Side-chain swaps in a minibinder for CsoR

The target is CsoR, a bacterial copper-sensing transcriptional repressor, and the binder is a 63-residue minibinder. All structures and outcomes here are computed, not measured.

Target sequence: MENINSDKILEDLSIDNQEPKKPSKQSQATQKSIISRLNRIEGQIRGIKSMIEKGTYCDDVINQIEASRSALSSIEILLLESHFKHCVVEQIKSGDEGVVEEILKTIKKLTK

Starting design: SSSSASRRAALIRRLRRKLKRVERALAPIEPDDDDSSDPGAAVRAAKLKLIIRIIREIIRLLQ

Predicted complex (target, then binder):
Amino acid sequence: MENINSDKILEDLSIDNQEPKKPSKQSQATQKSIISRLNRIEGQIRGIKSMIEKGTYCDDVINQIEASRSALSSIEILLLESHFKHCVVEQIKSGDEGVVEEILKTIKKLTK
Amino acid sequence: SSSSASRRAALIRRLRRKLKRVERALAPIEPDDDDSSDPGAAVRAAKLKLIIRIIREIIRLLQ
């Protein structure tokens, strides 16, 4: 069922994504840094594709893949640190101990 | 006071157990045993160090 007005309204509103939390100034600055890092990673992925097309030595390709994985992991670290500093600490101070369970789930994802 | 304090104490015990687990995971990849041919190990160590700081701060805030 394609309802073009309904689809457009859902995209524009993005209620689940727009309402729950307001980012801080520092969170916004961190977001810009992360987007810049993601742009560089896009170039890294493109480079890996080119190396495969050229038949580049396997070890060199794997090293580039690992560099991209490390760059993504560094982004995870920045996100977790920013989230903890700017959201979780204040929630715990205000008595919201449920947020502890939430951040422990996030930590588990990071240690896969 | 007693039921809320009991739940918080249980949460702190869980956090201390997780902290010990993460500290044990970090020990083999600390600088003394660092493998320079594995750059992923450095990032994994940085993650674990951040997680340790976070868990310790949570425990401090709950106490």

The binder lays two helices against a mostly helical surface. On helix 1, R8 and R14 form salt bridges with target E97 and E101, while L11, L15 and K18 cover target V100 and L104. Helix 2 runs from V43, near target S70, through L50, I54 and I58, which line target L80 and F84, to L61 and L62. Each mutant is compared with the reference, the best design so far. Swapped residues are always the binder's.

Mutant 1 combines P39→D, V43→K and L61→A on helix 2. P39 grazes target S70, V43 rests on S70 and S73, and L61 lies against V89, I92 and K93. It seems from the prediction that this mutant binds far less strongly than the reference. No reliable pose emerges. Lost hydrophobic contact at 61 or crowding at 43 could be responsible, but the effects cannot be separated.

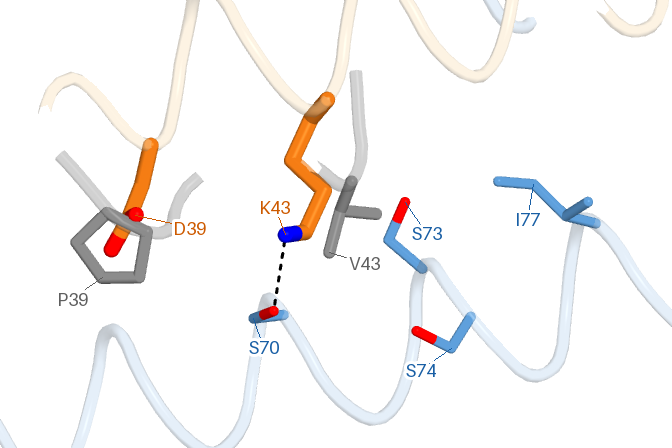
V43→K and P39→D near target S70, S73, S74 and I77, with old side chains gray, new ones orange and target residues blue. Here and below, any dashes link polar atoms that lie close in one sampled model; the text goes by what most predictions agree on, which may be fewer bonds.

Mutant 2 is K18→E on helix 1, where the lysine leans on target L104. As a result, predicted affinity increases, and this becomes the reference. E18 keeps L104 and reaches target K108, so the likely benefit is a negative charge replacing a positive one beside that lysine. Binder R21 gains a hydrogen bond to target T111, and L48 and I55 meet T111 and I107, although K47 loses its S73 packing and its bond to the L110 backbone.

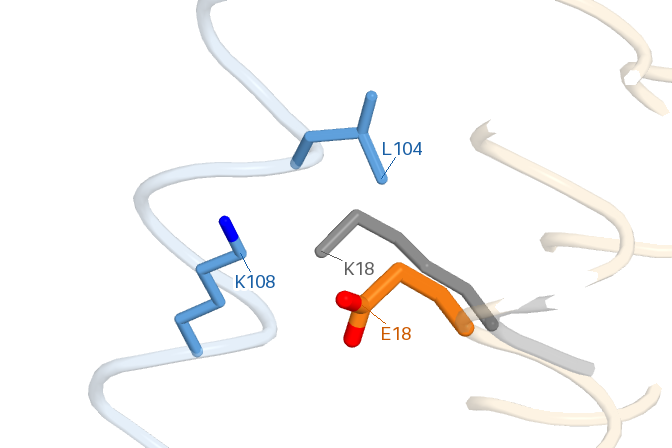
K18→E with target L104 and K108.

Mutant 3 is E18→V, replacing the glutamate that touches target L104 and K108. The modeled complex suggests that this loosens binding. Valine retains only L104, and the bond from binder R21 to target T111 disappears. A short, uncharged side chain probably can neither reach nor attract K108.

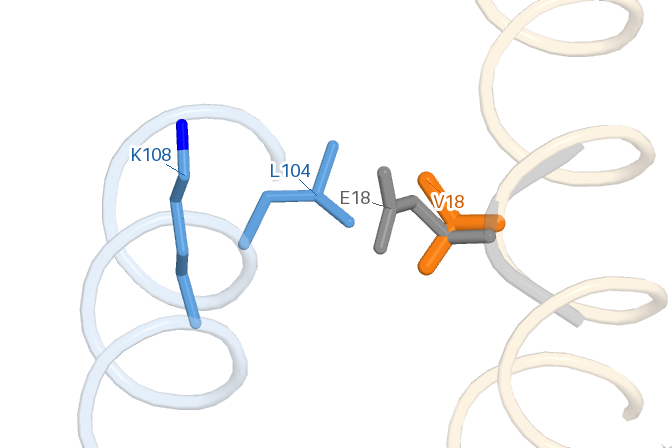
E18→V with target L104 and K108.

Mutant 4 is P39→D alone, at a proline with no lasting target contact in the reference. Bearing this swap, the binder is predicted to bind with about the same strength. Aspartate only brushes target S70, apparently too peripheral to matter, which points to the other swaps in mutant 1. The reference keeps P39.

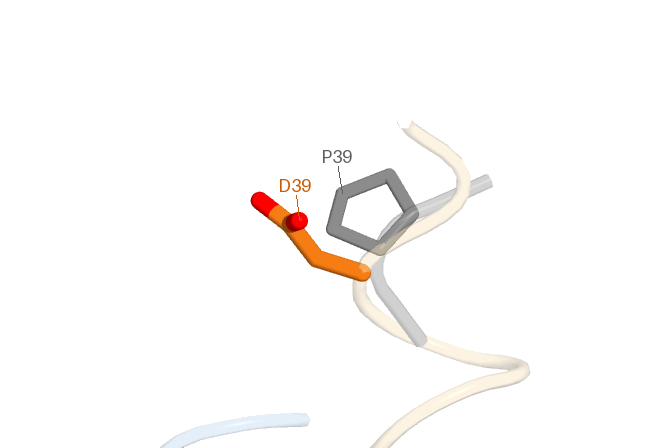
P39→D, with no target residue near enough to draw.

Mutant 5 carries A5→E, K47→M and I54→Q. A5 is off the interface, K47 pairs with target E76 and touches I77 and L110, and I54 sits on L80 and F84. This mutant seems, in the model, to bind less strongly than the reference. E5 stays clear of the target, M47 keeps the lysine's neighbors without the salt bridge, and Q54 loses L80. A polar amide on that hydrophobic patch is a plausible cost, though it is not isolated.

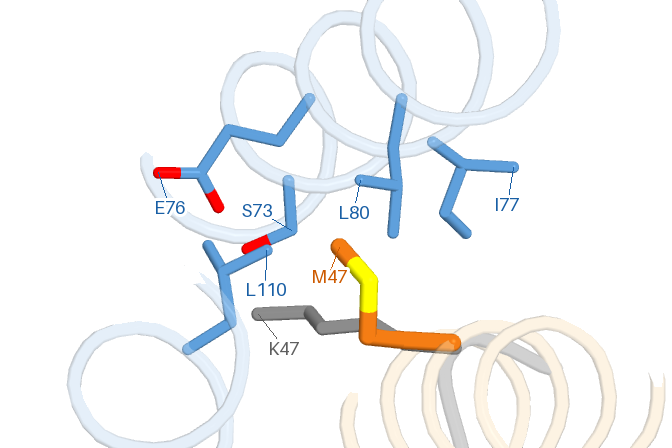
K47→M with target S73, E76, I77, L80 and L110.

Mutant 6 brings together E18→Y, I54→V and L61→R. E18 contacts target L104 and K108, I54 covers L80 and F84, and L61 meets V89, I92 and K93. With these swaps, computed affinity falls sharply, and the binder cannot be placed with confidence. Each may hurt: tyrosine removes the charge facing K108, valine offers less hydrophobic surface, and arginine brings a positive charge toward K93.

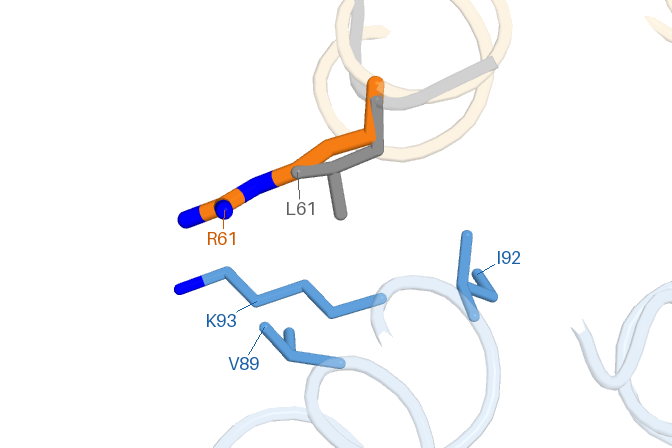
L61→R, overlaid on the earlier design's pose, with target V89, I92 and K93.

Mutant 7 is S37→D, at a loop serine that makes no regular contact with the target. The modeled complex suggests essentially no change in binding. D37 also stays off the target, which probably explains the tolerance. Binder K47 regains its bond to the target L110 backbone without evident benefit, and the reference stands.

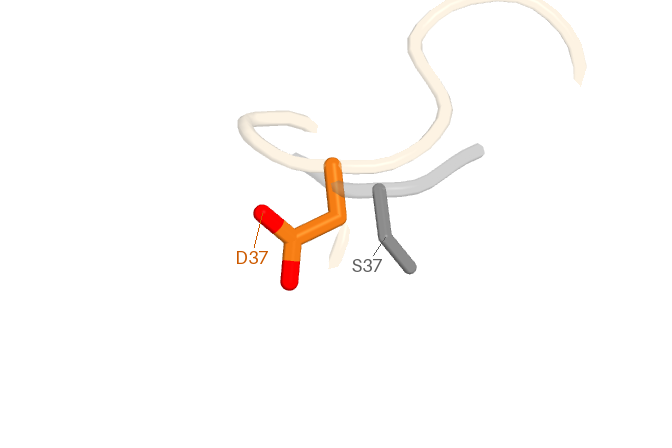
S37→D, with no target residue within drawing range.

Mutant 8 has L48→I, I51→T and L61→V, all on helix 2. L48 touches target T111, I51 lies on I107, and L61 spans V89, I92 and K93. Bearing these swaps, the binder is expected to bind much less strongly. I48 leaves T111, T51 stays on I107 with a more polar side chain, and V61 falls short of V89. Helix 1 also sheds contacts with target V100, L104 and T111, despite small gains along helix 2. Thinner hydrophobic packing is a likely cause, and all three new residues are β-branched, which tends to disfavor helices.

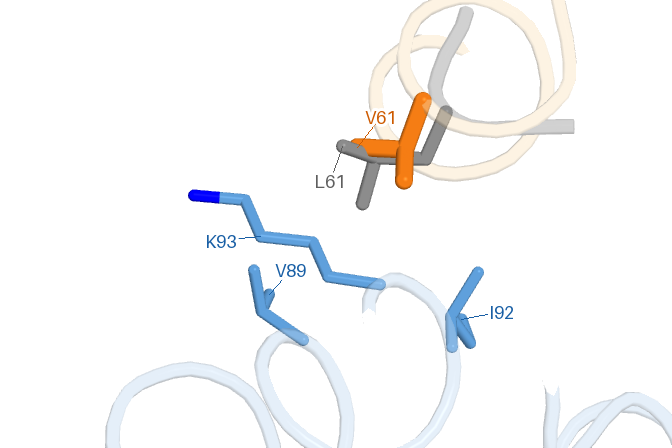
L61→V with target V89, I92 and K93.

Mutant 9 joins L11→F, V22→A and L50→W. L11 rests on target V100, V22 skims T111, and L50 fits among I77, L80 and E81. It seems that this mutant binds far more weakly in the prediction, which gives no dependable pose. Aromatic rings may be too bulky for the leucine sites, but no single swap can be blamed.

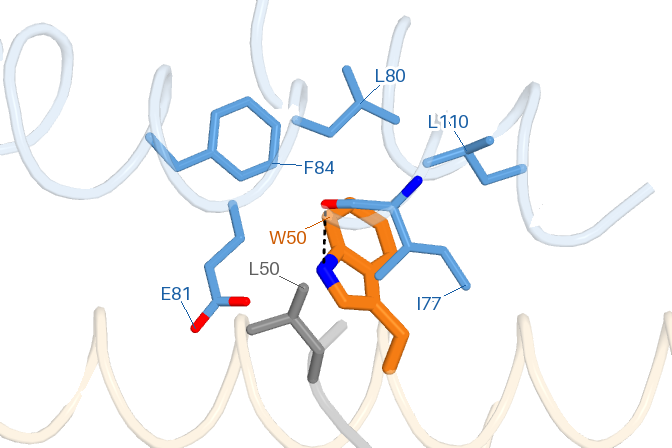
L50→W with target I77, L80, E81, F84 and L110.

Mutant 10 carries L15→T, K47→M and I55→L. L15 covers target V100 and L104, K47 bridges to E76 beside I77 and L110, and I55 touches I107. As a result, predicted affinity rises, and all three swaps enter the reference. T15 only grazes the leucine's partners, M47 lies against E76, I77 and L110, and L55 keeps I107. Binder R44 gains a hydrogen bond to the target T111 backbone. Methionine may suit its partly hydrophobic surroundings, and leucine favors a helix, but the credit cannot be divided. Since M47 also appears in mutant 5, I54→Q becomes the likelier cost there.

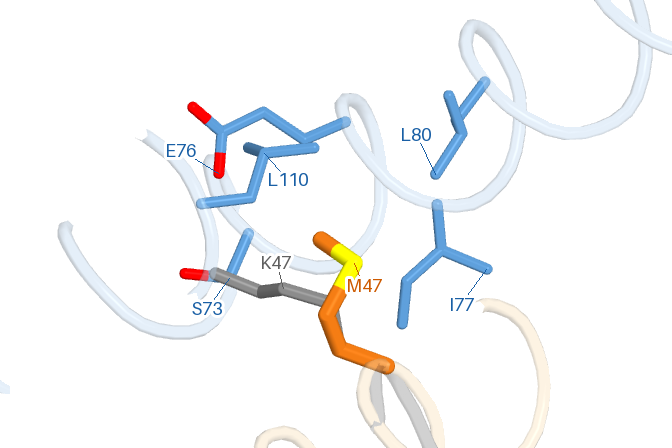
K47→M among target S73, E76, I77, L80 and L110.

Mutant 11 is I54→W, where isoleucine sits on target L80 and F84. The modeled complex suggests that this greatly loosens binding. Tryptophan keeps both partners and adds E81, and binder L62 meets target E97, but R14, V43 and M47 lose target L104, S73 and E76, respectively. The large ring probably wedges the surfaces apart. Together with the glutamine and valine mutants, this suggests a site matched to isoleucine in both size and polarity.

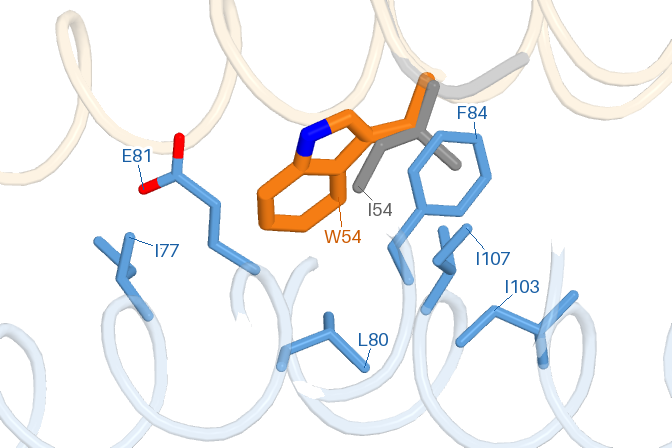
I54→W with target I77, L80, E81, F84, I103 and I107.

Mutant 12 is G40→N, early in helix 2, where glycine hardly touches target S70. Bearing this swap, the binder has about the same predicted affinity, so the reference stays. N40 lies against S70 and hydrogen-bonds to target E66 and the backbones of both, while binder R7 pairs with target E101. Such bonds at the rim may merely replace bonds to water.

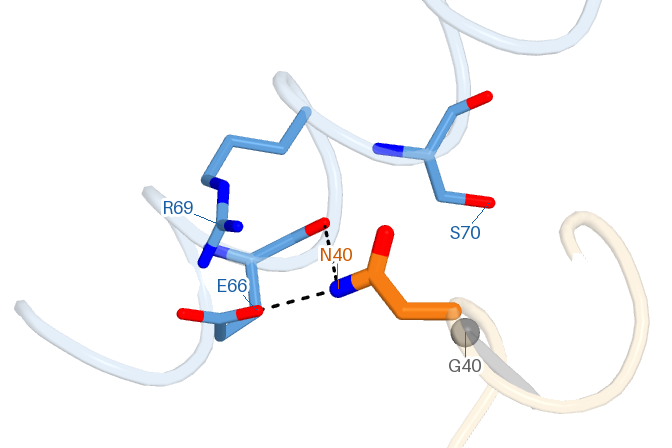
G40→N with target E66, R69 and S70.

Mutant 13 combines L11→D, R14→A and G40→N. L11 contacts target E97, V100 and E101, R14 bridges to E101 and touches L104, and G40 skims S70. This mutant seems, by computation, to bind about as strongly as the reference, and is not kept. D11 retains only V100, A14 scarcely reaches L104, and N40 bonds to E66. The salt bridges from binder positions 8 and 14 both vanish, while E18 and L62 gain packing on target K108 and I92. The contacts do not clearly explain the tolerance, but this stretch of helix 1 may contribute little.

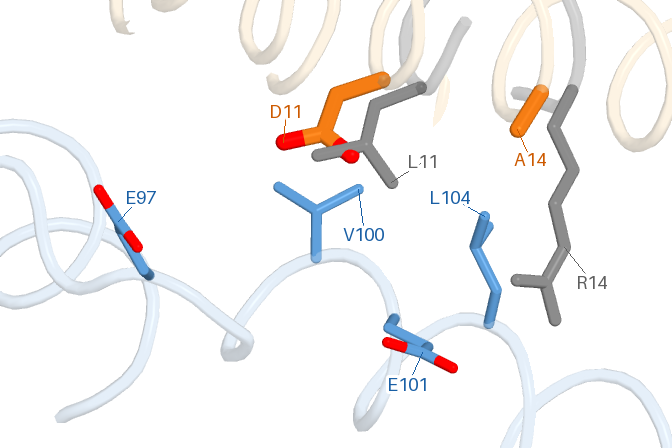
L11→D and R14→A with target E97, V100, E101 and L104.

Mutant 14 has R21→K, A25→Q and G40→N. R21 hydrogen-bonds to target T111, A25 has no persistent contact, and G40 brushes S70. With these swaps, predicted affinity holds, and the reference is unchanged. K21 lets go of T111, Q25 bonds to its backbone instead, and N40 again engages E66 and S70. One polar contact plausibly stands in for another.

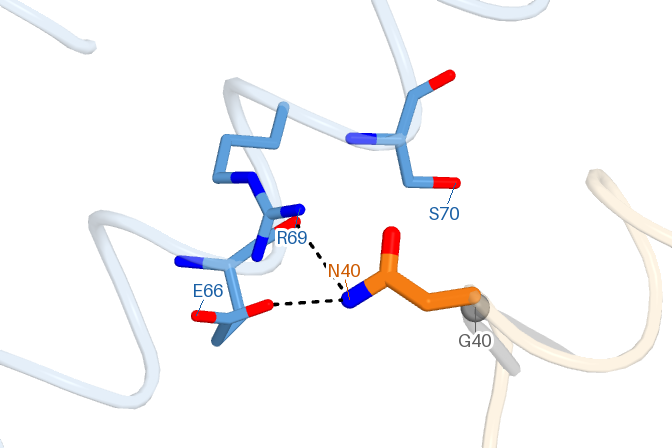
G40→N beside target E66, R69 and S70.

Mutant 15 carries E18→Q, L48→P and E57→Q. E18 touches target L104 and now forms a salt bridge with K108, L48 grazes T111, and E57 leans on F84. The modeled complex suggests looser binding. Q57 keeps F84 and Q18 keeps L104, but the salt bridge is gone and P48 makes no lasting contact. Binder R14, V43 and R44 also lose contacts. The missing charge fits the earlier results at 18, though proline could equally be distorting helix 2.

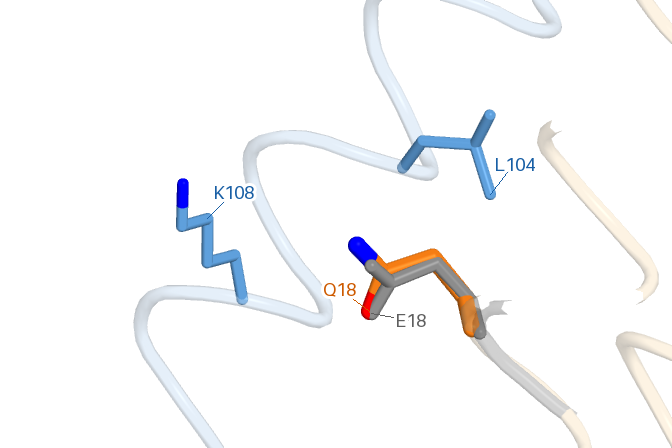
E18→Q with target L104 and K108.

Mutant 16 brings R8→Q, E57→F and L62→R. R8 pairs with target E97, E57 rests on F84, and L62 lightly touches I92, E97 and V100. Bearing these swaps, the binder is predicted to bind far less strongly, and no trustworthy pose is found. Mutant 13 tolerates losing the R8 salt bridge, so added bulk at 57 or charge at 62 is more suspect, although neither is tested alone.

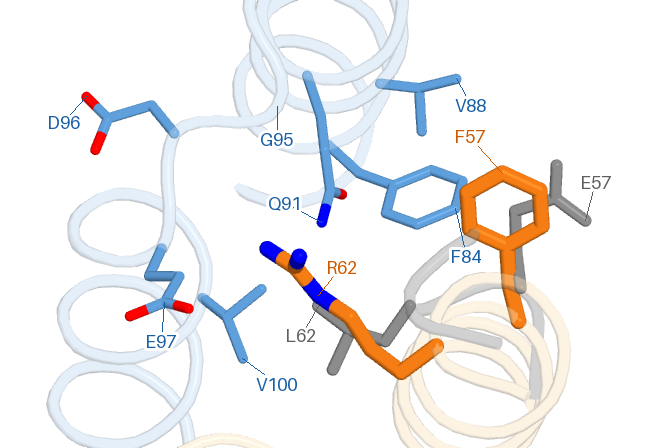
L62→R and E57→F with target F84, V88, Q91, G95, D96, E97 and V100.

The best design overall is mutant 10, carrying K18→E, L15→T, K47→M and I55→L. It is predicted to bind far better than the starting design, with a confidently modeled interface.

Final design: SSSSASRRAALIRRTRRELKRVERALAPIEPDDDDSSDPGAAVRAAMLKLIIRILREIIRLLQ

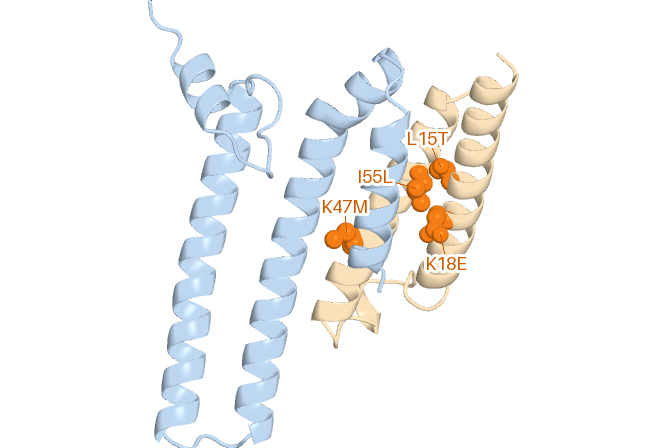
The whole final complex, with the target pale blue, the binder pale orange and side chains that differ from the start as orange spheres.

For this target, the predictions favor a row of medium-sized aliphatic side chains on binder helix 2: L50 and I54 over target I77, L80 and F84, I51 and L55 on I107, I58 against F84, I92 and V100, and L61 on V89, I92 and K93. Methionine is accepted at binder 47. On helix 1, they favor glutamate at 18, facing target K108. Binder positions 11, 14, 21, 25, 37, 39 and 40 look more forgiving, and extra hydrogen bonds at the rim bring no clear predicted gain.

The predictions argue most directly against tryptophan at binder 54 and lysine or valine at 18. On the weaker evidence of combined swaps, they also disfavor a bulky ring at 50, polar residues at 51 or 54, proline within helix 2 at 48, and a shorter or charged replacement for L61.